Reshaping a minibinder against an HxlR-type helix-turn-helix protein

The binder covers a patch of helices, strands and loops on an HTH hxlR-type domain-containing protein from Bacteroidota. This surface mixes aromatic and aliphatic side chains with charged ones. The 85-residue minibinder meets it mainly through its third and fourth helices and its N-terminal loop. All structures and binding effects here are computed rather than measured, and may be mistaken.

Target sequence: MKNAKQFRSTCPLARGLDILGDKWTLLILRDIHAFGKTTYKELSQMPEKIATNTLADRLEKLTSIGLLTKTRSTKNKLVFHYHCTEKAEDLVPMIESFSKWSLKYLCEESEHADFEQVMEPVNQH

Starting binder sequence: SPEDEPLSPRARAVVREIIQIAKENRGDSAELKRRAEAAAERFDAGAQDEAEEVVYLNLQFVVNLYTKAEDADALIEFLEDLLKD

Predicted starting complex, target first:
């Protein structure tokens, strides 16, 4: 993997931000984990309106650093399916805490029911 | 689902065209990309249903993936395998 993991320092928080600190990475993980999306087409339809080339670059990055697996579909060999690895699943508690903070301070009361649906997925093992 | 439809004869034809383009441009990923995108765009201009539009989207993604990696042989192998039933 060519220079994909140059870190700014040894600080663990800073290293996490070097991997996760863009507008899209945590949203991609949300859609795969919580909404069960697996394909480039499904992910391209997120409501935050990610550009297709940005999504492609992020999927490649996340695969290369071990947060996603990429497997070729047996039903349509033109399609890849992306899934969270154990490494990515270990981020879920942090994503949930971050979302709860945002819900408390950045969301209207009427939006709280929408959050509860998203952050309690039916397939929690 | 449009992504579950088998490749139409038109879709198979453009995939074969892109394979040939890749074989002709193994050392020139920029030219490979330009020609493959042009072939895919001509296919999309004639798209007859949602399944063919999805083929265009995924084909563009795959061409971009392998041309960015500068790996024409991987693209060829991917597309040749796609054409196997």
């Amino acid at each position: 993997m060519k220079n994909a993991k140059q870190f700014r320092s040894t600080c663990p928080l800073a290293r996490g931000l070097d991997i996760l600190g863009d507008k899209w990475t945590l949203l991609i993980l949300r859609d795969i984990h919580a909404f069960g999306k697996t394909t480039y087409k499904e992910l391209s339809q997120m409501p935050e309106k990610i550009a297709t080339n940005t999504l492609a670059d992020r999927l490649e990055k996340l695969t290369s650093i071990g947060l996603l697996t990429k497997t070729r579909s047996t039903k349509n060999k033109l399609v890849f399916h992306y899934h969270c690895t154990e490494k990515a699943e270990d981020l879920v508690p942090m994503i949930e805490s971050f979302s709860k903070w945002s819900l408390k301070y950045l969301c209207e009361e009427s939006e709280h029911a929408d959050f509860e649906q998203v952050m309690e997925p039916v397939n929690q093992h | 689902s449009p992504e579950d439809e088998p490749l139409s004869p038109r879709a198979r034809a453009v995939v074969r065209e892109i394979i040939q383009i890749a074989k002709e441009n193994r050392g020139d990923s920029a030219e490979l990309k330009r020609r493959a995108e042009a072939a895919a765009e001509r296919f999309d201009a004639g798209a007859q249903d949602e399944a063919e539009e999805v083929v265009y989207l995924n084909l563009q993604f795959v061409v971009n993936l392998y041309t960015k990696a500068e790996d024409a042989d991987a693209l060829i192998e991917f597309l040749e395998d796609l054409l196997k039933d």

Each step makes one or two swaps in the working design, the best binder so far, and is judged against it.

Following swaps of glutamate 3 to aspartate and phenylalanine 61 to glutamine, the binder is predicted to hold the target less tightly. Beforehand, its loop residue Glu3 hydrogen-bonds to target Thr39, and Phe61 in helix 3 rests against target Tyr40, Ala56 and Phe80. The variant cannot be placed reliably on the target, so neither swap can be singled out. The starting binder stays.

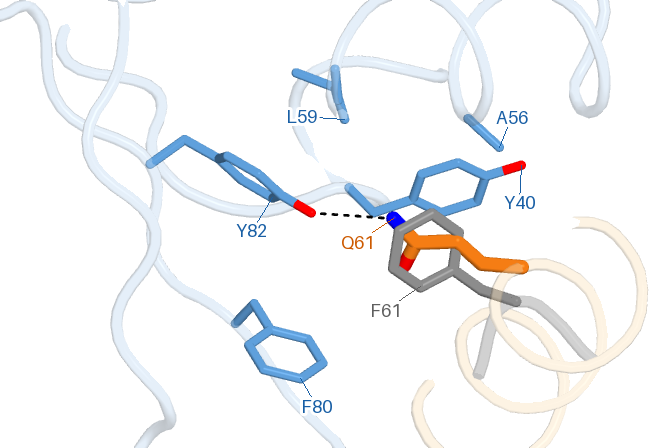
Phenylalanine 61 to glutamine, with the old side chain gray, the new one orange, and target residues including Tyr40, Phe80 and Tyr82 blue. Each close-up shows one of several predicted models, with close polar atoms joined by dashes; the discussion ignores those that don't recur across predictions.

For leucine 82 to alanine, the predicted direction of binding is upward. Both side chains touch target Lys77 and Leu78 from helix 4. Elsewhere, binder Leu7 now reaches target Leu78 and binder Asn58 reaches target Val79, while backbone hydrogen bonds to target Asn76 and Lys77 disappear. The smaller residue may let the binder settle differently against this loop. Ala82 joins the working design.

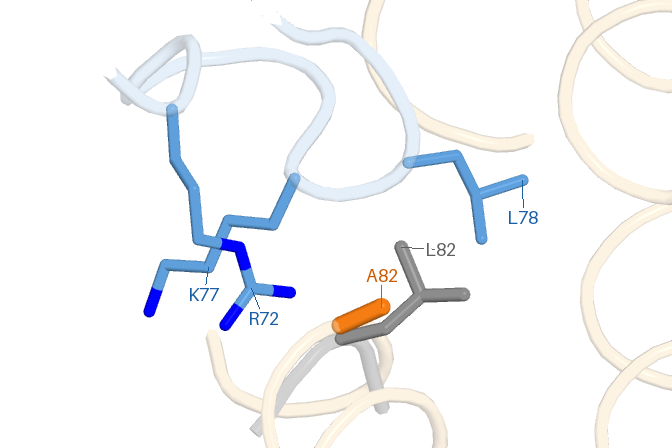
Leucine 82 to alanine, beside target Arg72, Lys77 and Leu78.

The next step concerns leucine 7 to phenylalanine with valine 62 to leucine, and modelled binding worsens. In the binder's loop, Phe7 keeps the contact with target Leu78 and adds Asn76. In helix 3, Leu62 presses on target Leu78, which valine only grazed. These added contacts do not explain the decline, and both swaps are dropped.

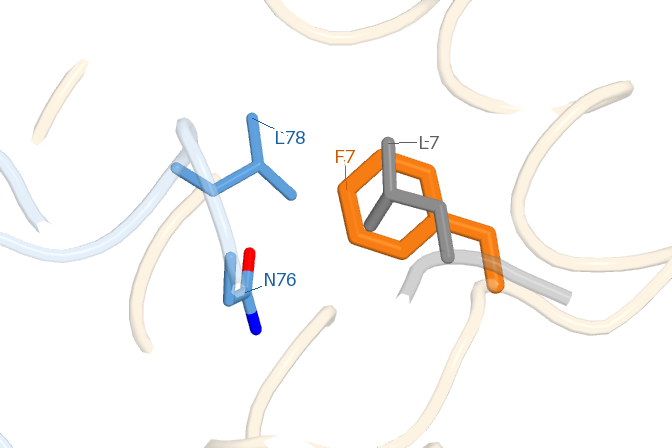
Leucine 7 to phenylalanine, near target Asn76 and Leu78.

Changing phenylalanine 78 to tryptophan and aspartate 81 to arginine is expected to make binding much weaker. In helix 4 of the working design, Phe78 nestles among target Arg72, Leu78 and Phe80, while Asp81 forms salt bridges with target Arg72 and Lys77. The variant yields no trustworthy bound structure. A larger ring may crowd the site and arginine may repel its positive neighbours, but this rejected pair cannot separate those effects.

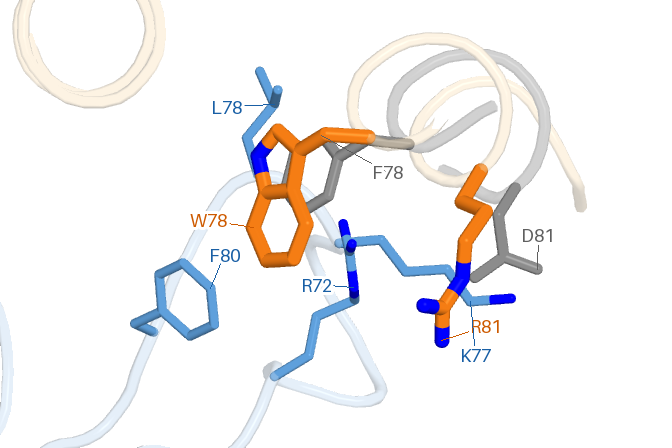
Phenylalanine 78 to tryptophan and aspartate 81 to arginine, with target Arg72, Lys77, Leu78 and Phe80.

The variant carrying glutamate 5 to tyrosine and leucine 57 to aspartate is predicted to have sharply lower affinity. Loop position 5 only brushes target Lys75 and Asn76 either way. In helix 3, Asp57 adds a salt bridge to target Lys41, which leucine simply touched, but binder Glu50 loses its own bridge to that lysine and binder Val55 leaves target Leu78. The new charge pair may merely displace an existing one. Neither swap is kept.

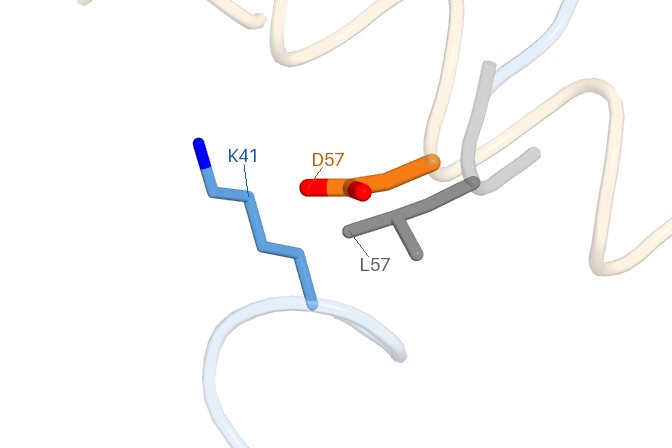
Leucine 57 to aspartate, next to target Lys41.

Swapping aspartate 4 to asparagine and aspartate 81 to glutamate is computed to be unfavorable for binding. Loop position 4 stays against target Lys75. Binder Glu81 keeps the salt bridge to target Lys77 but loses the one to Arg72. The longer acid may position its charge less well, though it is not tested alone. The working design stands.

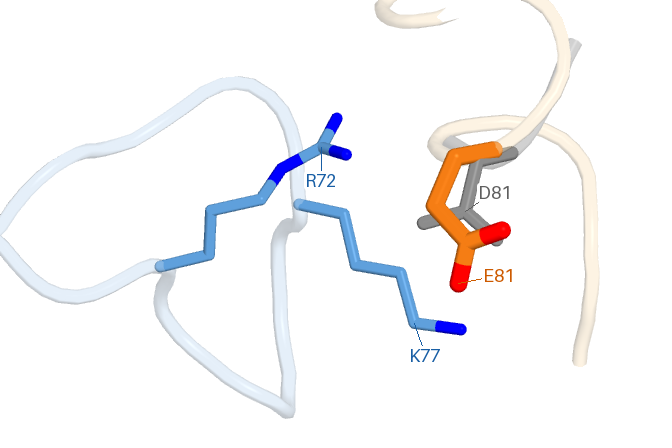
Aspartate 81 to glutamate, with target Arg72 and Lys77.

After glutamate 3 to aspartate and phenylalanine 61 to methionine, the binder is expected to bind about as tightly as the working design. Its Asp3 preserves the hydrogen bond to target Thr39 and still lies near the like charge of target Glu42. Binder Met61, flexible and hydrophobic, keeps target Tyr40 and Phe80 but lets go of Ala56. The salt bridge from binder Glu50 also disappears, so losing it need not be costly. The pair is not carried forward.

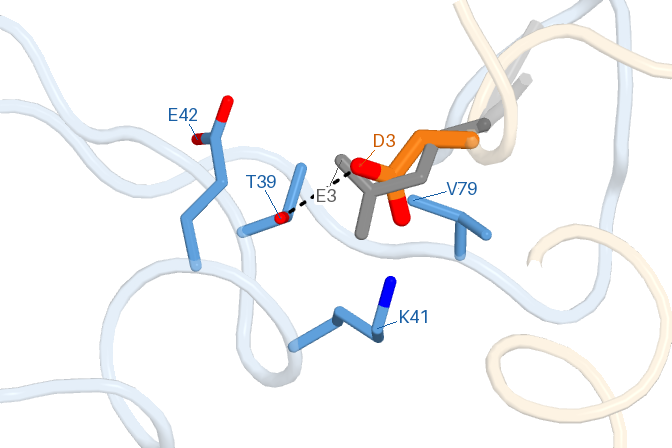
Glutamate 3 to aspartate, near target Thr39, Lys41 and Glu42.

With leucine 65 to valine, predicted binding moves downward. Both residues lie against target Glu60 from helix 3, so the contacts offer no clear reason. Valine is shorter and generally less suited to helices, either of which could matter. The binder keeps Leu65.

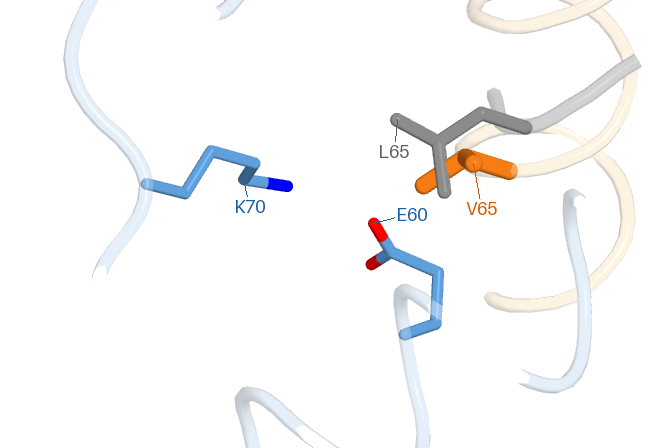
Leucine 65 to valine, with target Glu60 and Lys70.

Here the swap is glutamate 3 to glutamine, and computed binding worsens. Binder Gln3 touches target Thr39 and Lys41 and removes the like-charge pairing with target Glu42, but no longer hydrogen-bonds to Thr39. Binder Val55 also slips off target Leu78, while binder Glu5 gains a backbone hydrogen bond to target Asn76. The Thr39 bond may be worth more than the relief from repulsion, and the binder retains Glu3.

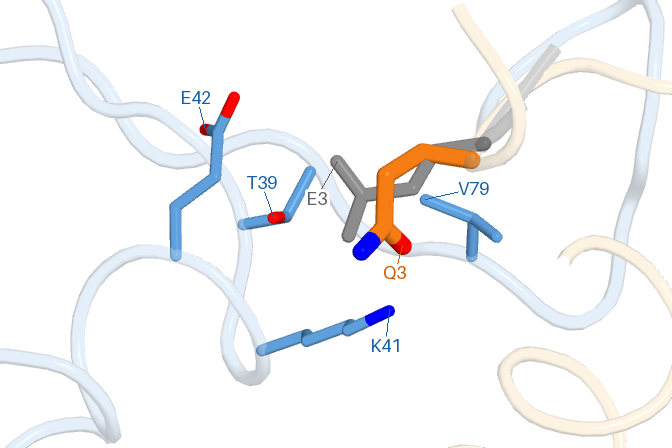
Glutamate 3 to glutamine, beside target Thr39, Lys41 and Glu42.

Changing phenylalanine 78 to proline is predicted to make binding far weaker. No dependable complex emerges, but proline lacks the ring that lay against target Arg72, Leu78 and Phe80. It may also distort helix 4 where the binder makes a backbone hydrogen bond with target Arg72. Phe78 stays in the working design.

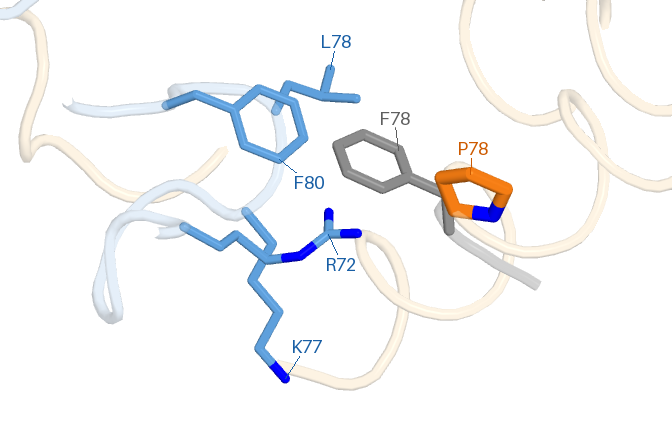
Phenylalanine 78 to proline, among target Arg72, Leu78 and Phe80.

The variant with glutamate 3 to asparagine and asparagine 58 to valine is modelled as strongly affinity-lowering. It replaces both the acid that bonds to target Thr39 and a helix 3 residue lying against target Leu78 and Val79. Its placement on the target is too uncertain to show which change matters more, and both are set aside.

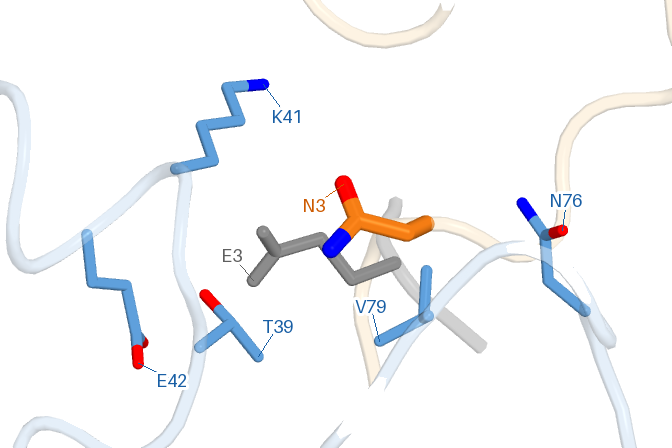
Glutamate 3 to asparagine, with target Thr39, Glu42, Asn76 and Val79.

Glutamate 53 to histidine is unfavorable for predicted binding. Binder Glu53, in helix 3, only skims target Lys41, and histidine finds no lasting partner. Binder Leu7 and Val55 both lose target Leu78, although binder Glu3 picks up target Lys41 and Asn76. An acid may help near a lysine even without close contact, since charges attract at a distance. The swap is dropped.

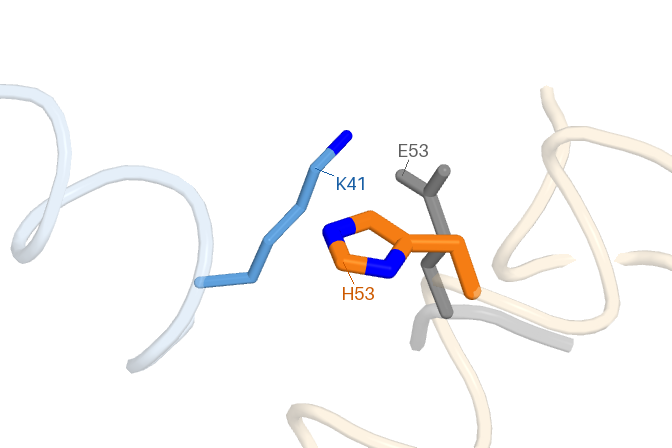
Glutamate 53 to histidine, near target Lys41.

Following phenylalanine 61 to glutamine and valine 62 to histidine, the binder is predicted to grip the target more tightly. Its Gln61 gives up target Ala56 and Phe80, stays against Tyr40 and hydrogen-bonds to Tyr82. Where valine made only glancing contact, binder His62 leans on target Phe80 and hydrogen-bonds to the backbone of target Leu78. Binder Leu65 now covers target Ala56.

Both swaps enter the working design. Gln61 was also part of the unsuccessful first pair, so its value may depend on neighbours taking over the surface that phenylalanine covered. Neither swap is tested alone, so the credit belongs to the pair.

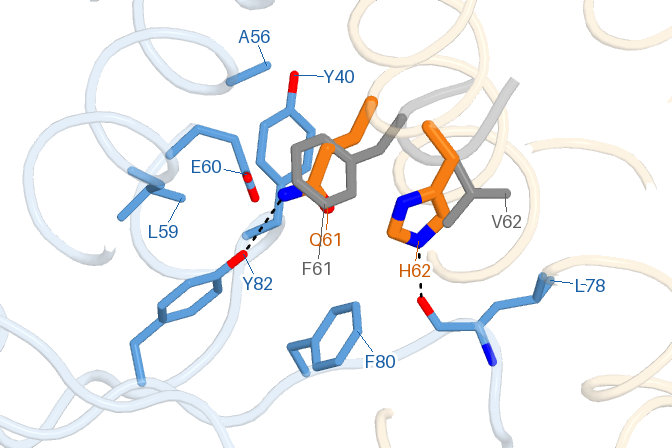
Phenylalanine 61 to glutamine and valine 62 to histidine, with target Tyr40, Ala56, Leu78, Phe80 and Tyr82.

For asparagine 64 to histidine, computed binding goes up. This helix 3 position already hydrogen-bonds to target Asp57. Histidine preserves that bond and also rests against target Asn53 and Asp57, so its polar ring probably helps by covering more surface. His64 is carried forward.

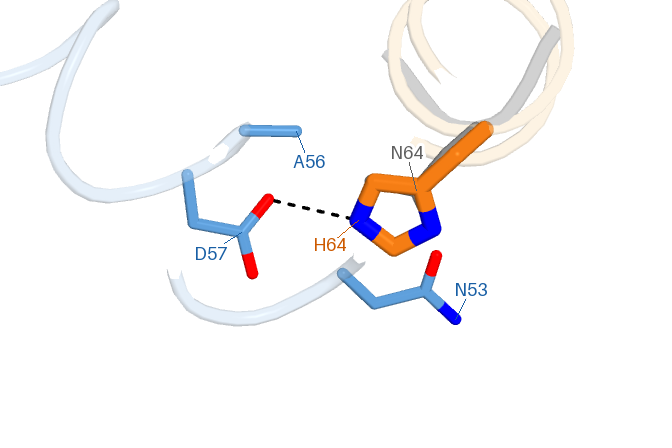
Asparagine 64 to histidine, facing target Asn53, Ala56 and Asp57.

When the swap is lysine 84 to leucine, modelled binding holds about level. This residue in the binder's C-terminal loop makes a backbone hydrogen bond with target Lys77 in both versions, which may be why the side chain matters little. The working design keeps Lys84.

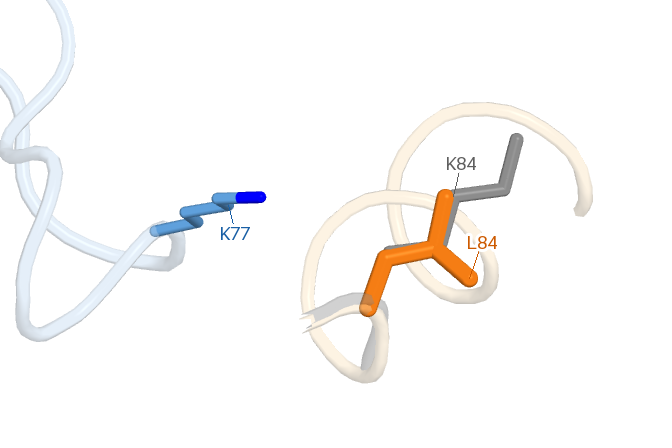
Lysine 84 to leucine, beside target Lys77.

Changing leucine 57 to alanine is expected to leave binding much the same. Alanine still touches target Tyr40 and Lys41 from helix 3, suggesting that the rest of the leucine adds little there. The swap is not adopted.

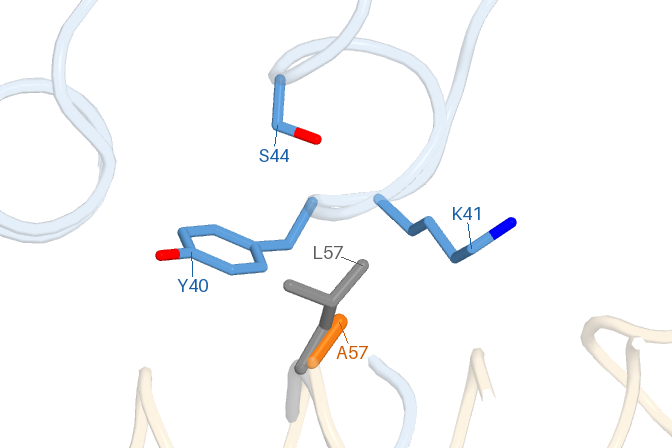
Leucine 57 to alanine, with target Tyr40, Lys41 and Ser44.

The best design overall combines leucine 82 to alanine, phenylalanine 61 to glutamine, valine 62 to histidine and asparagine 64 to histidine. It is predicted to bind far better than the start, and its interface is modelled with confidence.

Final binder sequence: SPEDEPLSPRARAVVREIIQIAKENRGDSAELKRRAEAAAERFDAGAQDEAEEVVYLNLQQHVHLYTKAEDADALIEFLEDALKD

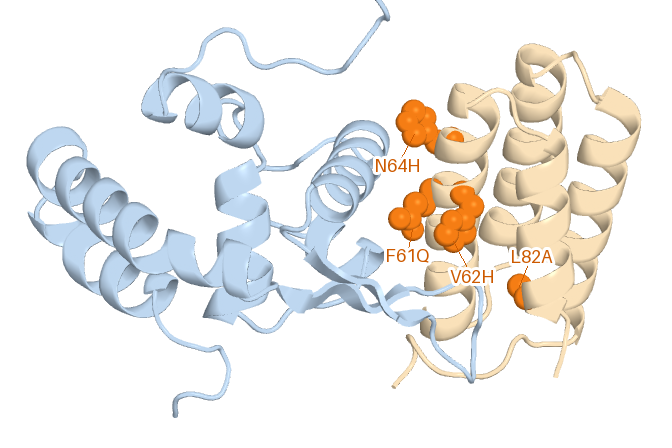
The whole final complex, with the target pale blue, the binder pale orange and the side chains that differ from the start as orange spheres.

Against this target, the predictions favor a binder that surrounds target Leu78, here with its Leu7, Val55, Asn58, Leu59, Phe78 and Ala82. On helix 4 they favor phenylalanine at 78, a short acid at 81 facing target Arg72, and a small residue at 82. On helix 3 they favor side chains that both pack and hydrogen-bond: Gln61 and His62 together, bonding to target Tyr82 and the Leu78 backbone, and His64 at target Asp57. Leucine is preferred to valine at binder position 65, and acids are favored at 3 and 53, near target Thr39 and Lys41 respectively. Binder position 57 tolerates alanine, and 84 tolerates leucine.

The clearest single swap to avoid is proline at 78. Large predicted losses also follow Trp78 with Arg81, Tyr5 with Asp57, and Asn3 with Val58 in the binder, though only as tested pairs. Extra contact alone is a poor guide, since enlarging binder positions 7 and 62 together touches more of the target yet lowers predicted binding.